The target is an Rsd/AlgQ family anti-sigma factor from Pseudomonadota: MPHRDPQQQFNAVEELLTRWLKERRELLGKYTEIAVGMDGMLDQEALDLRQRALCQQLVDYVSSGHFEVYLELFEEAESFADGSNVVAAKLMPAIVDTTEIIMAYEEKYTSQDSDKAKVKRDLSSLGEVLESRFLLEDRLIAGLHNSHRRQQS

The starting nanobody, numbered sequentially along its chain, is: QVQLQESGGGLVQAGGSLRLSCAVSGSDYIILLSGWYRQAPGKQREFVASITRRGRKFYRDSVKGRFTISRDNAKNTVYLQMNSLKPEDTAVYYCNAMAWFLDPYDDFGAYWGQGTQVTVSS

The predicted pose of the binder on its target:
Amino acid sequence: MPHRDPQQQFNAVEELLTRWLKERRELLGKYTEIAVGMDGMLDQEALDLRQRALCQQLVDYVSSGHFEVYLELFEEAESFADGSNVVAAKLMPAIVDTTEIIMAYEEKYTSQDSDKAKVKRDLSSLGEVLESRFLLEDRLIAGLHNSHRRQQS
Amino acid sequence: QVQLQESGGGLVQAGGSLRLSCAVSGSDYIILLSGWYRQAPGKQREFVASITRRGRKFYRDSVKGRFTISRDNAKNTVYLQMNSLKPEDTAVYYCNAMAWFLDPYDDFGAYWGQGTQVTVSS
């Protein structure tokens, strides 16, 4: 891949993070709509629509994370050549492990053949996994990106 | 250290097919993620497709249904089958692997091939 100037790399990552973290907020909104709707007596058709929307956002968020954001964060840390990429070695395996759980939920709730009787349990488990993942991602951002922010330039 | 070598690029008519290969070599590593990216002249690098260690696949929306990523663990090779190619798919395609080393010094790296040109004529 072409080499990038470190400041140019940093600025590109700032824009990417802004869009990606907006996707995270939208994801949490869709998660909440289902959780509230289950308590609010949503019918099955309305629940199915919300599940499809949530699952699409899960795929979008996870894909952007794995294949744009984490890679760009790692490349930024490499461009500063200060050893900050060691943070990635500690966090990335755990982040990748949460992907398998998240995508198992997506596969179940977009499949016509799946038994969906345990939606409350599955949603609760998804919420716990998302919270864990967001914490790990925030540590990744802090270590690989925020440490290189130039003050008031 | 991980080394990647792409092959399979070339010139093809719109509607045609190509299969890209990415041979992965090295020692003492675990591949967490493998994938394909592409870059057209004057454009930013963009994600195309990827496969996780457990085989879960991800695709850019514009290639879903046309491209298929796969992996042969015995050959340490990742493939991208590209069908129904369009002129918009013209780019240099890069293989990428994100690898973790289990050495006592735990290390993580992103590794790239040199790229293979795919040109789709109308």

Every structure here, and every gain, loss or tie in binding, is computed rather than measured.

The first mutant combines R53Y in CDR2 with F101L in CDR3. The starting nanobody cannot be placed reliably on the target, so neither old residue has known contacts. With both substitutions, the predicted complex appears more stable, and this becomes the working design. Y53 lies against target V96 and hydrogen-bonds to D97, while L101 makes no lasting contact. That points to the tyrosine, though the two changes are not tested separately.

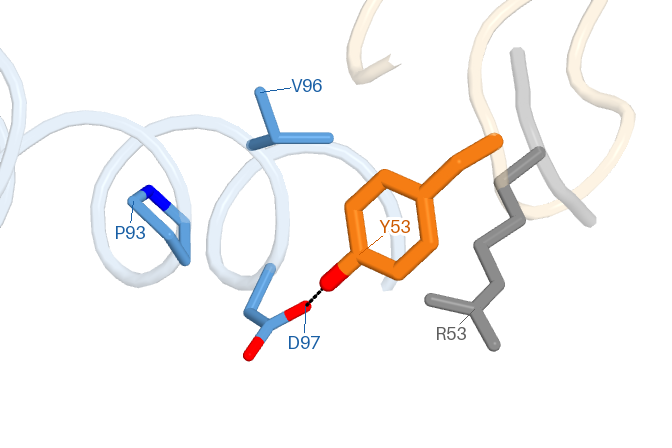
R53Y beside target P93, V96 and D97, with the old side chain gray, the new one orange and target residues blue. Here and below, any dashes link polar atoms that lie close in one sampled model; the text follows the consensus of the predictions, so the two can differ.

D107L and G109H change CDR3, where D107 grazes target N85 and V86, and G109 grazes E78. This binder is expected to attach less firmly than the working design. Its placement becomes uncertain, and such light contacts do little to explain why.

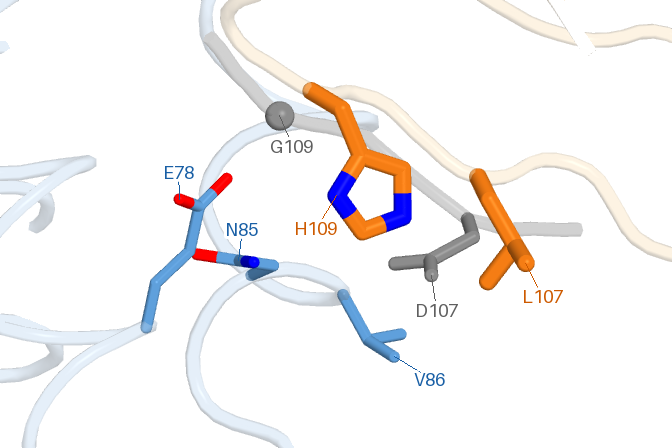
D107L and G109H near target E78, N85 and V86.

R56Y replaces a CDR2 arginine that rests on target E100 and M103 and forms salt bridges with E100 and E107. Predicted binding deteriorates sharply. No dependable binding mode remains, probably because a neutral ring cannot pair with the glutamates as arginine does.

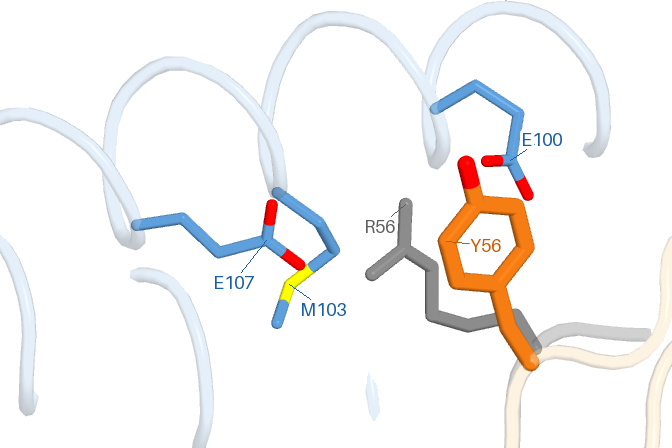
R56Y, overlaid on the earlier pose, with target E100, M103 and E107.

F108I and A110P both fall in CDR3. F108 sits against target F74 and A89 and makes a backbone hydrogen bond to N85, while the backbone of A110 bonds to E78. The modelled binder grips the target worse and has no settled position. Isoleucine may cover the hydrophobic patch less well, and proline may disturb the backbone bond.

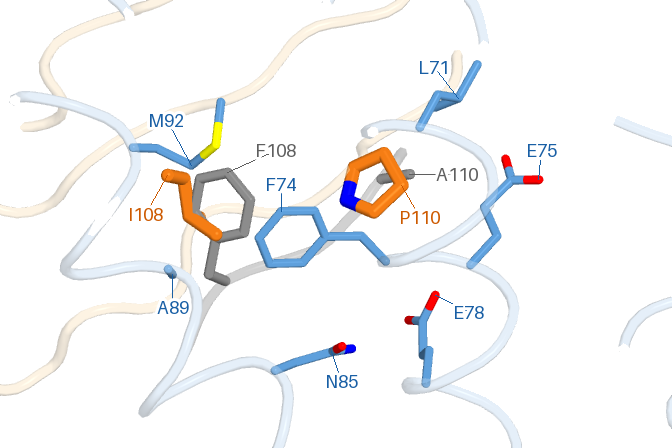
F108I and A110P among target residues including F74, E78, N85 and A89.

Y53L exchanges the CDR2 tyrosine that touches target V96 and hydrogen-bonds to D97. Predicted binding moves steeply downward, and the model cannot place the binder with confidence. Leucine is hydrophobic but has neither ring nor hydroxyl, so greasiness alone seems insufficient here.

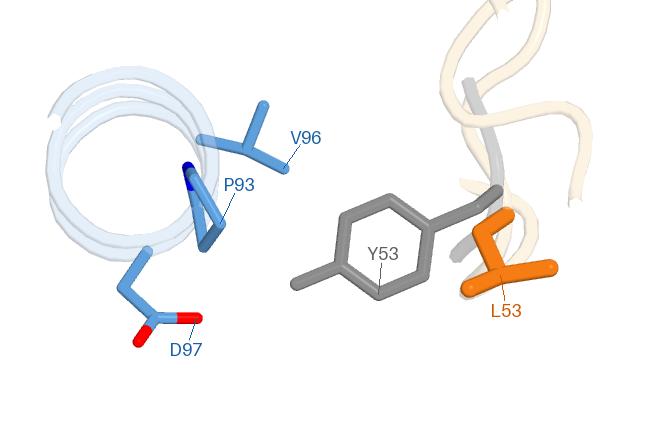
Y53L beside target P93, V96 and D97.

Y29F removes a hydroxyl from a CDR1 residue with no persistent target contact. In the prediction it seems not to matter for binding, and the working design keeps Y29. F29 also stays clear of the target, which likely explains the tie, although binder L32 and L33 pick up contacts with target P93 and V96, respectively.

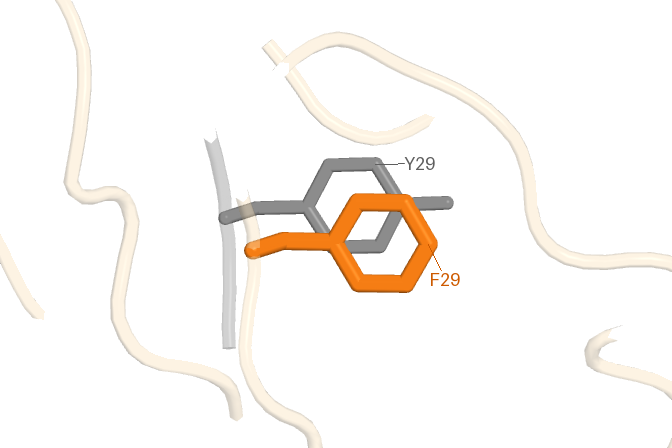
Y29F, with no target residue near enough to be drawn.

F58S in CDR2 comes with D106S in CDR3. F58 nestles against target V62, S63, F67 and T99, whereas D106 only brushes V86. The computed complex appears far less stable, with no clear binding mode. Losing the well-packed ring is the likelier cause, but the pair does not isolate it.

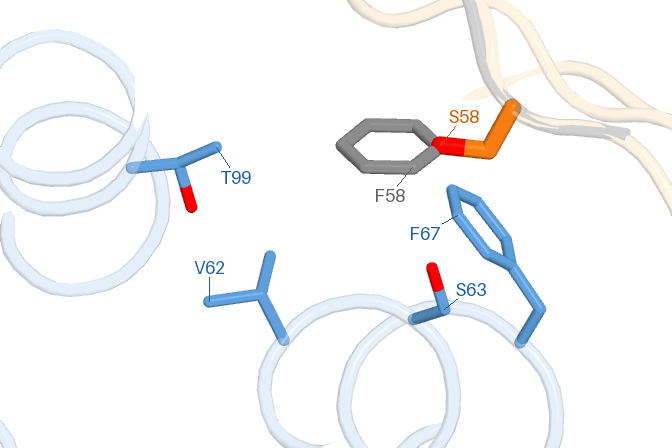
F58S, overlaid on the earlier pose, with target V62, S63, F67 and T99.

R56G and F108D replace the arginine paired with target E100 and E107 and the phenylalanine lying on F74 and A89. The binder is predicted to attach much less firmly, and its position is unresolved. Glycine cannot form salt bridges, and aspartate brings charge to a hydrophobic patch, so either could be responsible.

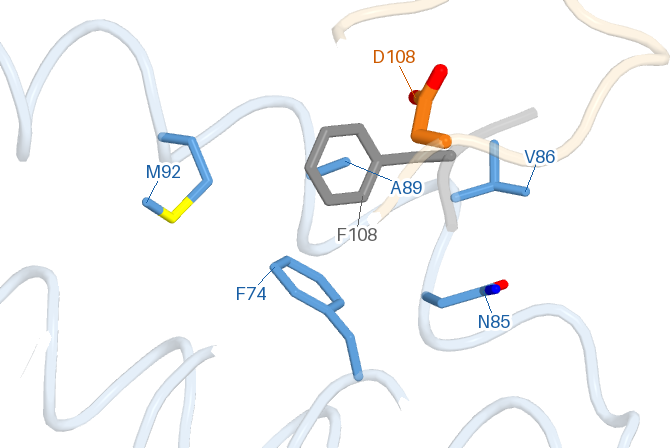
F108D near target F74, N85, V86, A89 and M92.

T52N alters a CDR2 threonine in contact with target V96. Binding probably deteriorates a great deal, according to the model, which finds no reliable fit. Asparagine is more polar and lacks threonine's methyl group, which may suit a valine neighbor poorly.

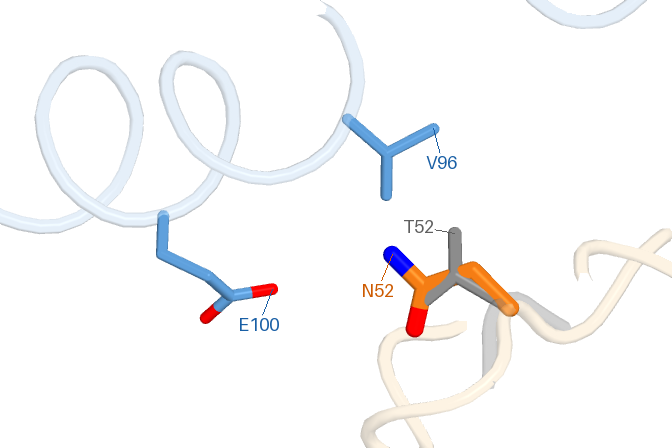
T52N, overlaid on the earlier pose, with target V96 and E100.

R56K and F58K put lysines in place of the arginine facing target E100 and E107 and the ring resting on V62, S63, F67 and T99. The predicted grip is much worse, with no convincing placement. K56 preserves the positive charge, but K58 would bring one to a largely nonpolar surface, so this does not show whether lysine can serve at 56.

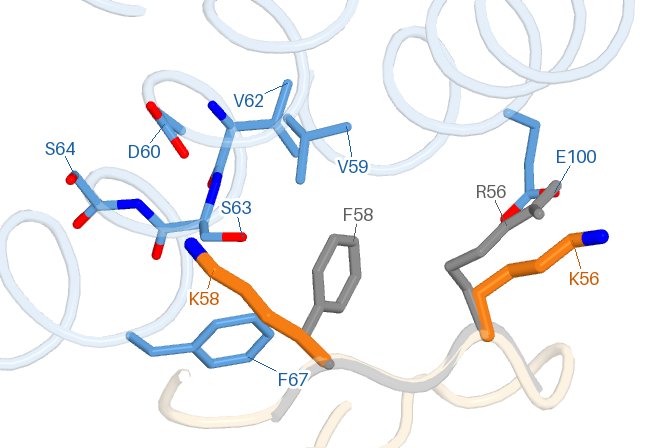
R56K and F58K, overlaid on the earlier pose, with target residues including V62, F67 and E100.

T52N returns alongside F58Y, changing the threonine on target V96 and adding a hydroxyl to the ring beside F67. The direction of predicted binding is sharply downward, and the binder again has no trustworthy position. T52N alone already does this, so little is learned about tyrosine at 58.

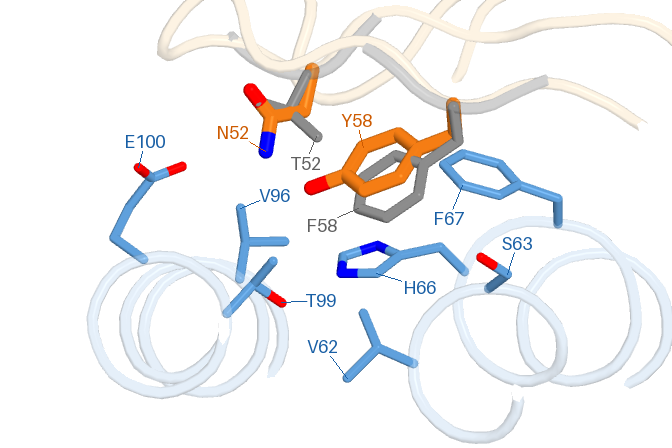
T52N and F58Y, overlaid on the earlier pose, with target residues including V62, F67, V96 and T99.

A110P, now alone, changes the CDR3 residue whose backbone hydrogen-bonds to target E78. It seems to hurt binding in the model and leaves the placement in doubt. Proline has no amide hydrogen to donate and restricts the loop, which could also account for the earlier result with F108I.

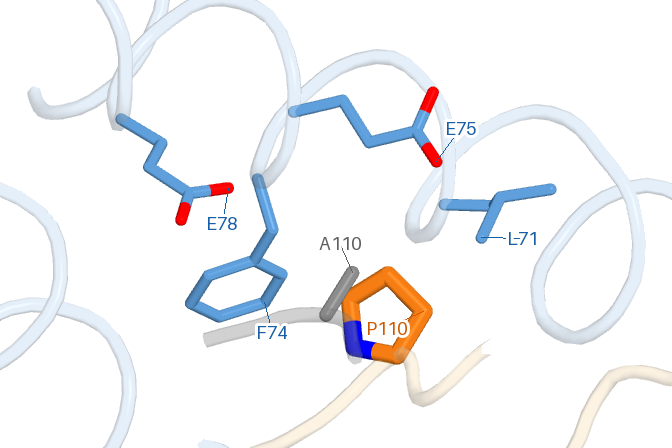
A110P near target L71, F74, E75 and E78.

G109A adds a methyl group to the CDR3 glycine that skims target E78. The predicted complex appears much less stable and has no well-defined arrangement. The faint contact does not explain this. The loop may need glycine's flexibility, which would also fit the mutant containing G109H.

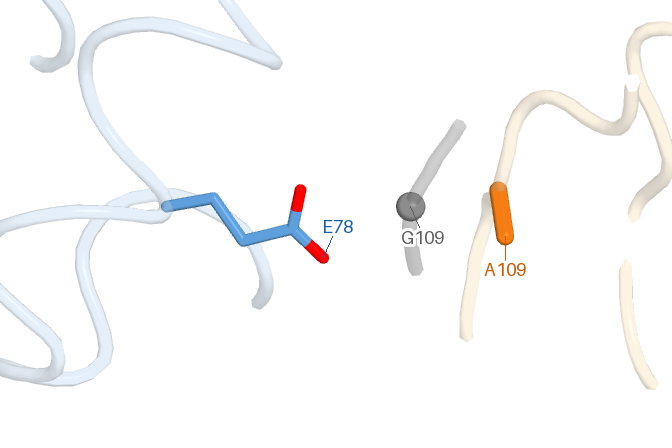
G109A beside target E78.

T52F puts an aromatic ring in place of the CDR2 threonine touching target V96. The binder is expected to attach far more firmly, and this mutant becomes the working design. F52 keeps the contact with V96 and also reaches target H66 and F67. The added hydrophobic packing apparently outweighs the loss of a salt bridge between binder R54 and target D97.

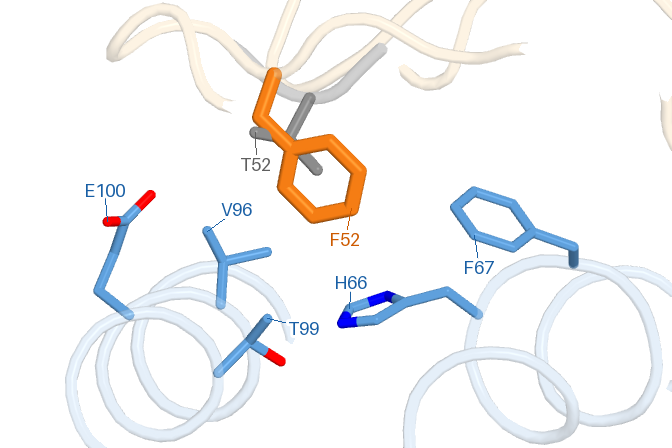
T52F among target H66, F67, V96, T99 and E100.

F52T and R56M take away the ring on target H66, F67 and V96 and the arginine paired with E100 and E107. Modelled binding deteriorates markedly. T52 holds no lasting contact, and M56 keeps M103 but has no salt bridges. Binder R54 now pairs with target D97 and E100, apparently without making up the difference. Reversing T52F could explain much of the drop by itself.

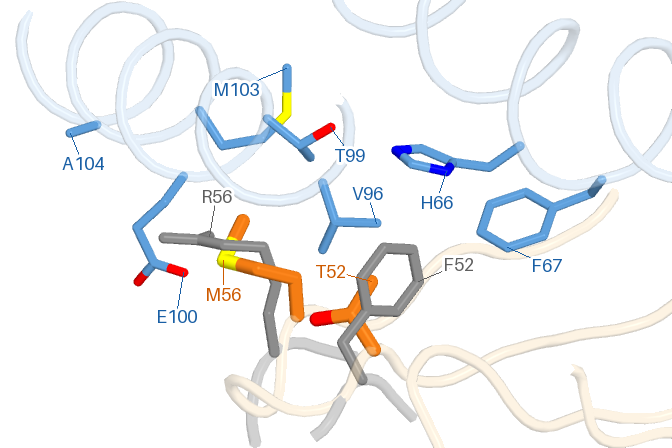
F52T and R56M with target residues including H66, F67, V96, E100 and M103.

S50R enlarges a small CDR2 residue that sits against target F67. In the prediction, this binder grips the target far worse. R50 hydrogen-bonds to target S63 and the binder shifts. Its L33 gains contact with target H66 and V96, and its F47 with M103, but framework Y37 loses target F67 and L71, and R45 loses M1. Arginine is probably too large for the original fit.

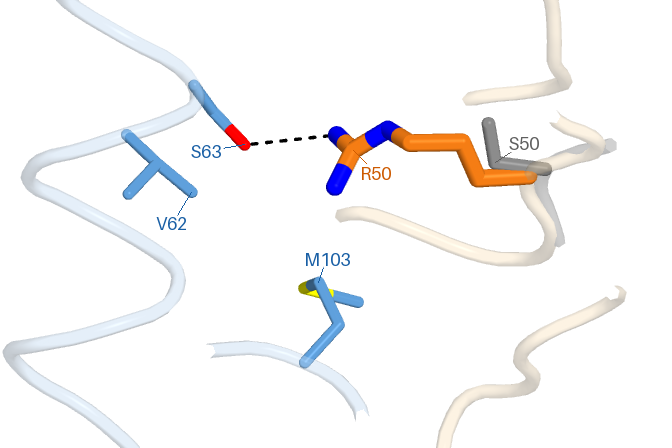
S50R with target V62, S63 and M103, the old binder superimposed on the new pose.

L33F and R56N change a CDR1 leucine that only grazes target F67 and the arginine bridging E100 and E107. Predicted binding heads steeply downward. F33 contacts target H66, F67, M92 and V96, and binder F52 gains T99. N56 touches M103 and hydrogen-bonds to E100, but the salt bridges are gone. Binder W100, F108 and W112 also lose interactions with target A89, N85 and E75, respectively. Either the missing charge or crowding by the new ring could be the cause.

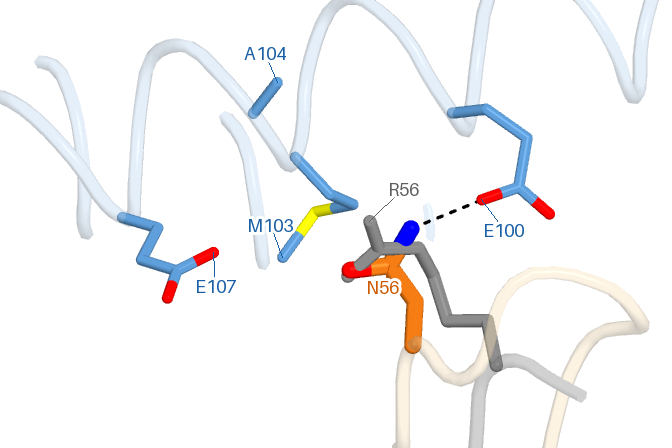
R56N near target E100, M103, A104 and E107.

The best design carries T52F, R53Y and F101L. It has a confidently modelled interface and is predicted to bind far better than the start: QVQLQESGGGLVQAGGSLRLSCAVSGSDYIILLSGWYRQAPGKQREFVASIFYRGRKFYRDSVKGRFTISRDNAKNTVYLQMNSLKPEDTAVYYCNAMAWLLDPYDDFGAYWGQGTQVTVSS

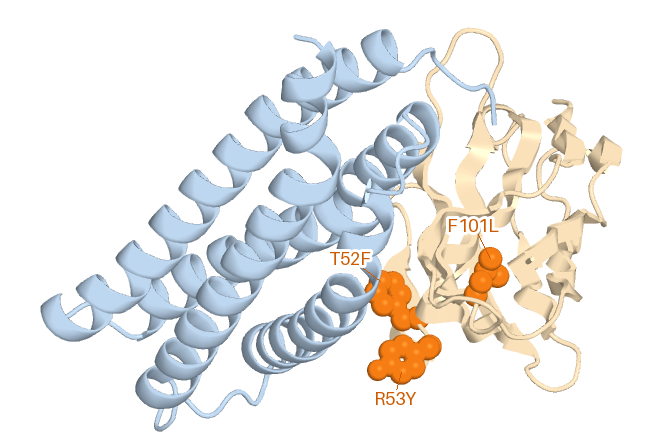
The final complex, with the target pale blue, the binder pale orange and side chains that differ from the start as orange spheres.

The predictions favor a binder that covers the target's hydrophobic helical face with aromatic side chains. Binder F52 spans target H66, F67 and V96, Y53 also lies on V96, and F58 covers V62, F67, T99 and M103. In CDR3, M98, W100 and F108 together cover target F74, A89, M92 and P93. The framework takes part too, with Y37 and F47 on target F67 and W112 on M1 and L71.

Positive charge suits the acidic edges, where binder R56 pairs with target E100 and E107, and R45 with E72 and E75. Every mutant that replaces R56 or F58 fares much worse, though only R56Y is tested alone. The models also favor a small residue at binder position 50 and glycine at 109. They argue against asparagine at 52, leucine at 53, proline at 110 and arginine at 50, whose new contacts come at the expense of the framework's.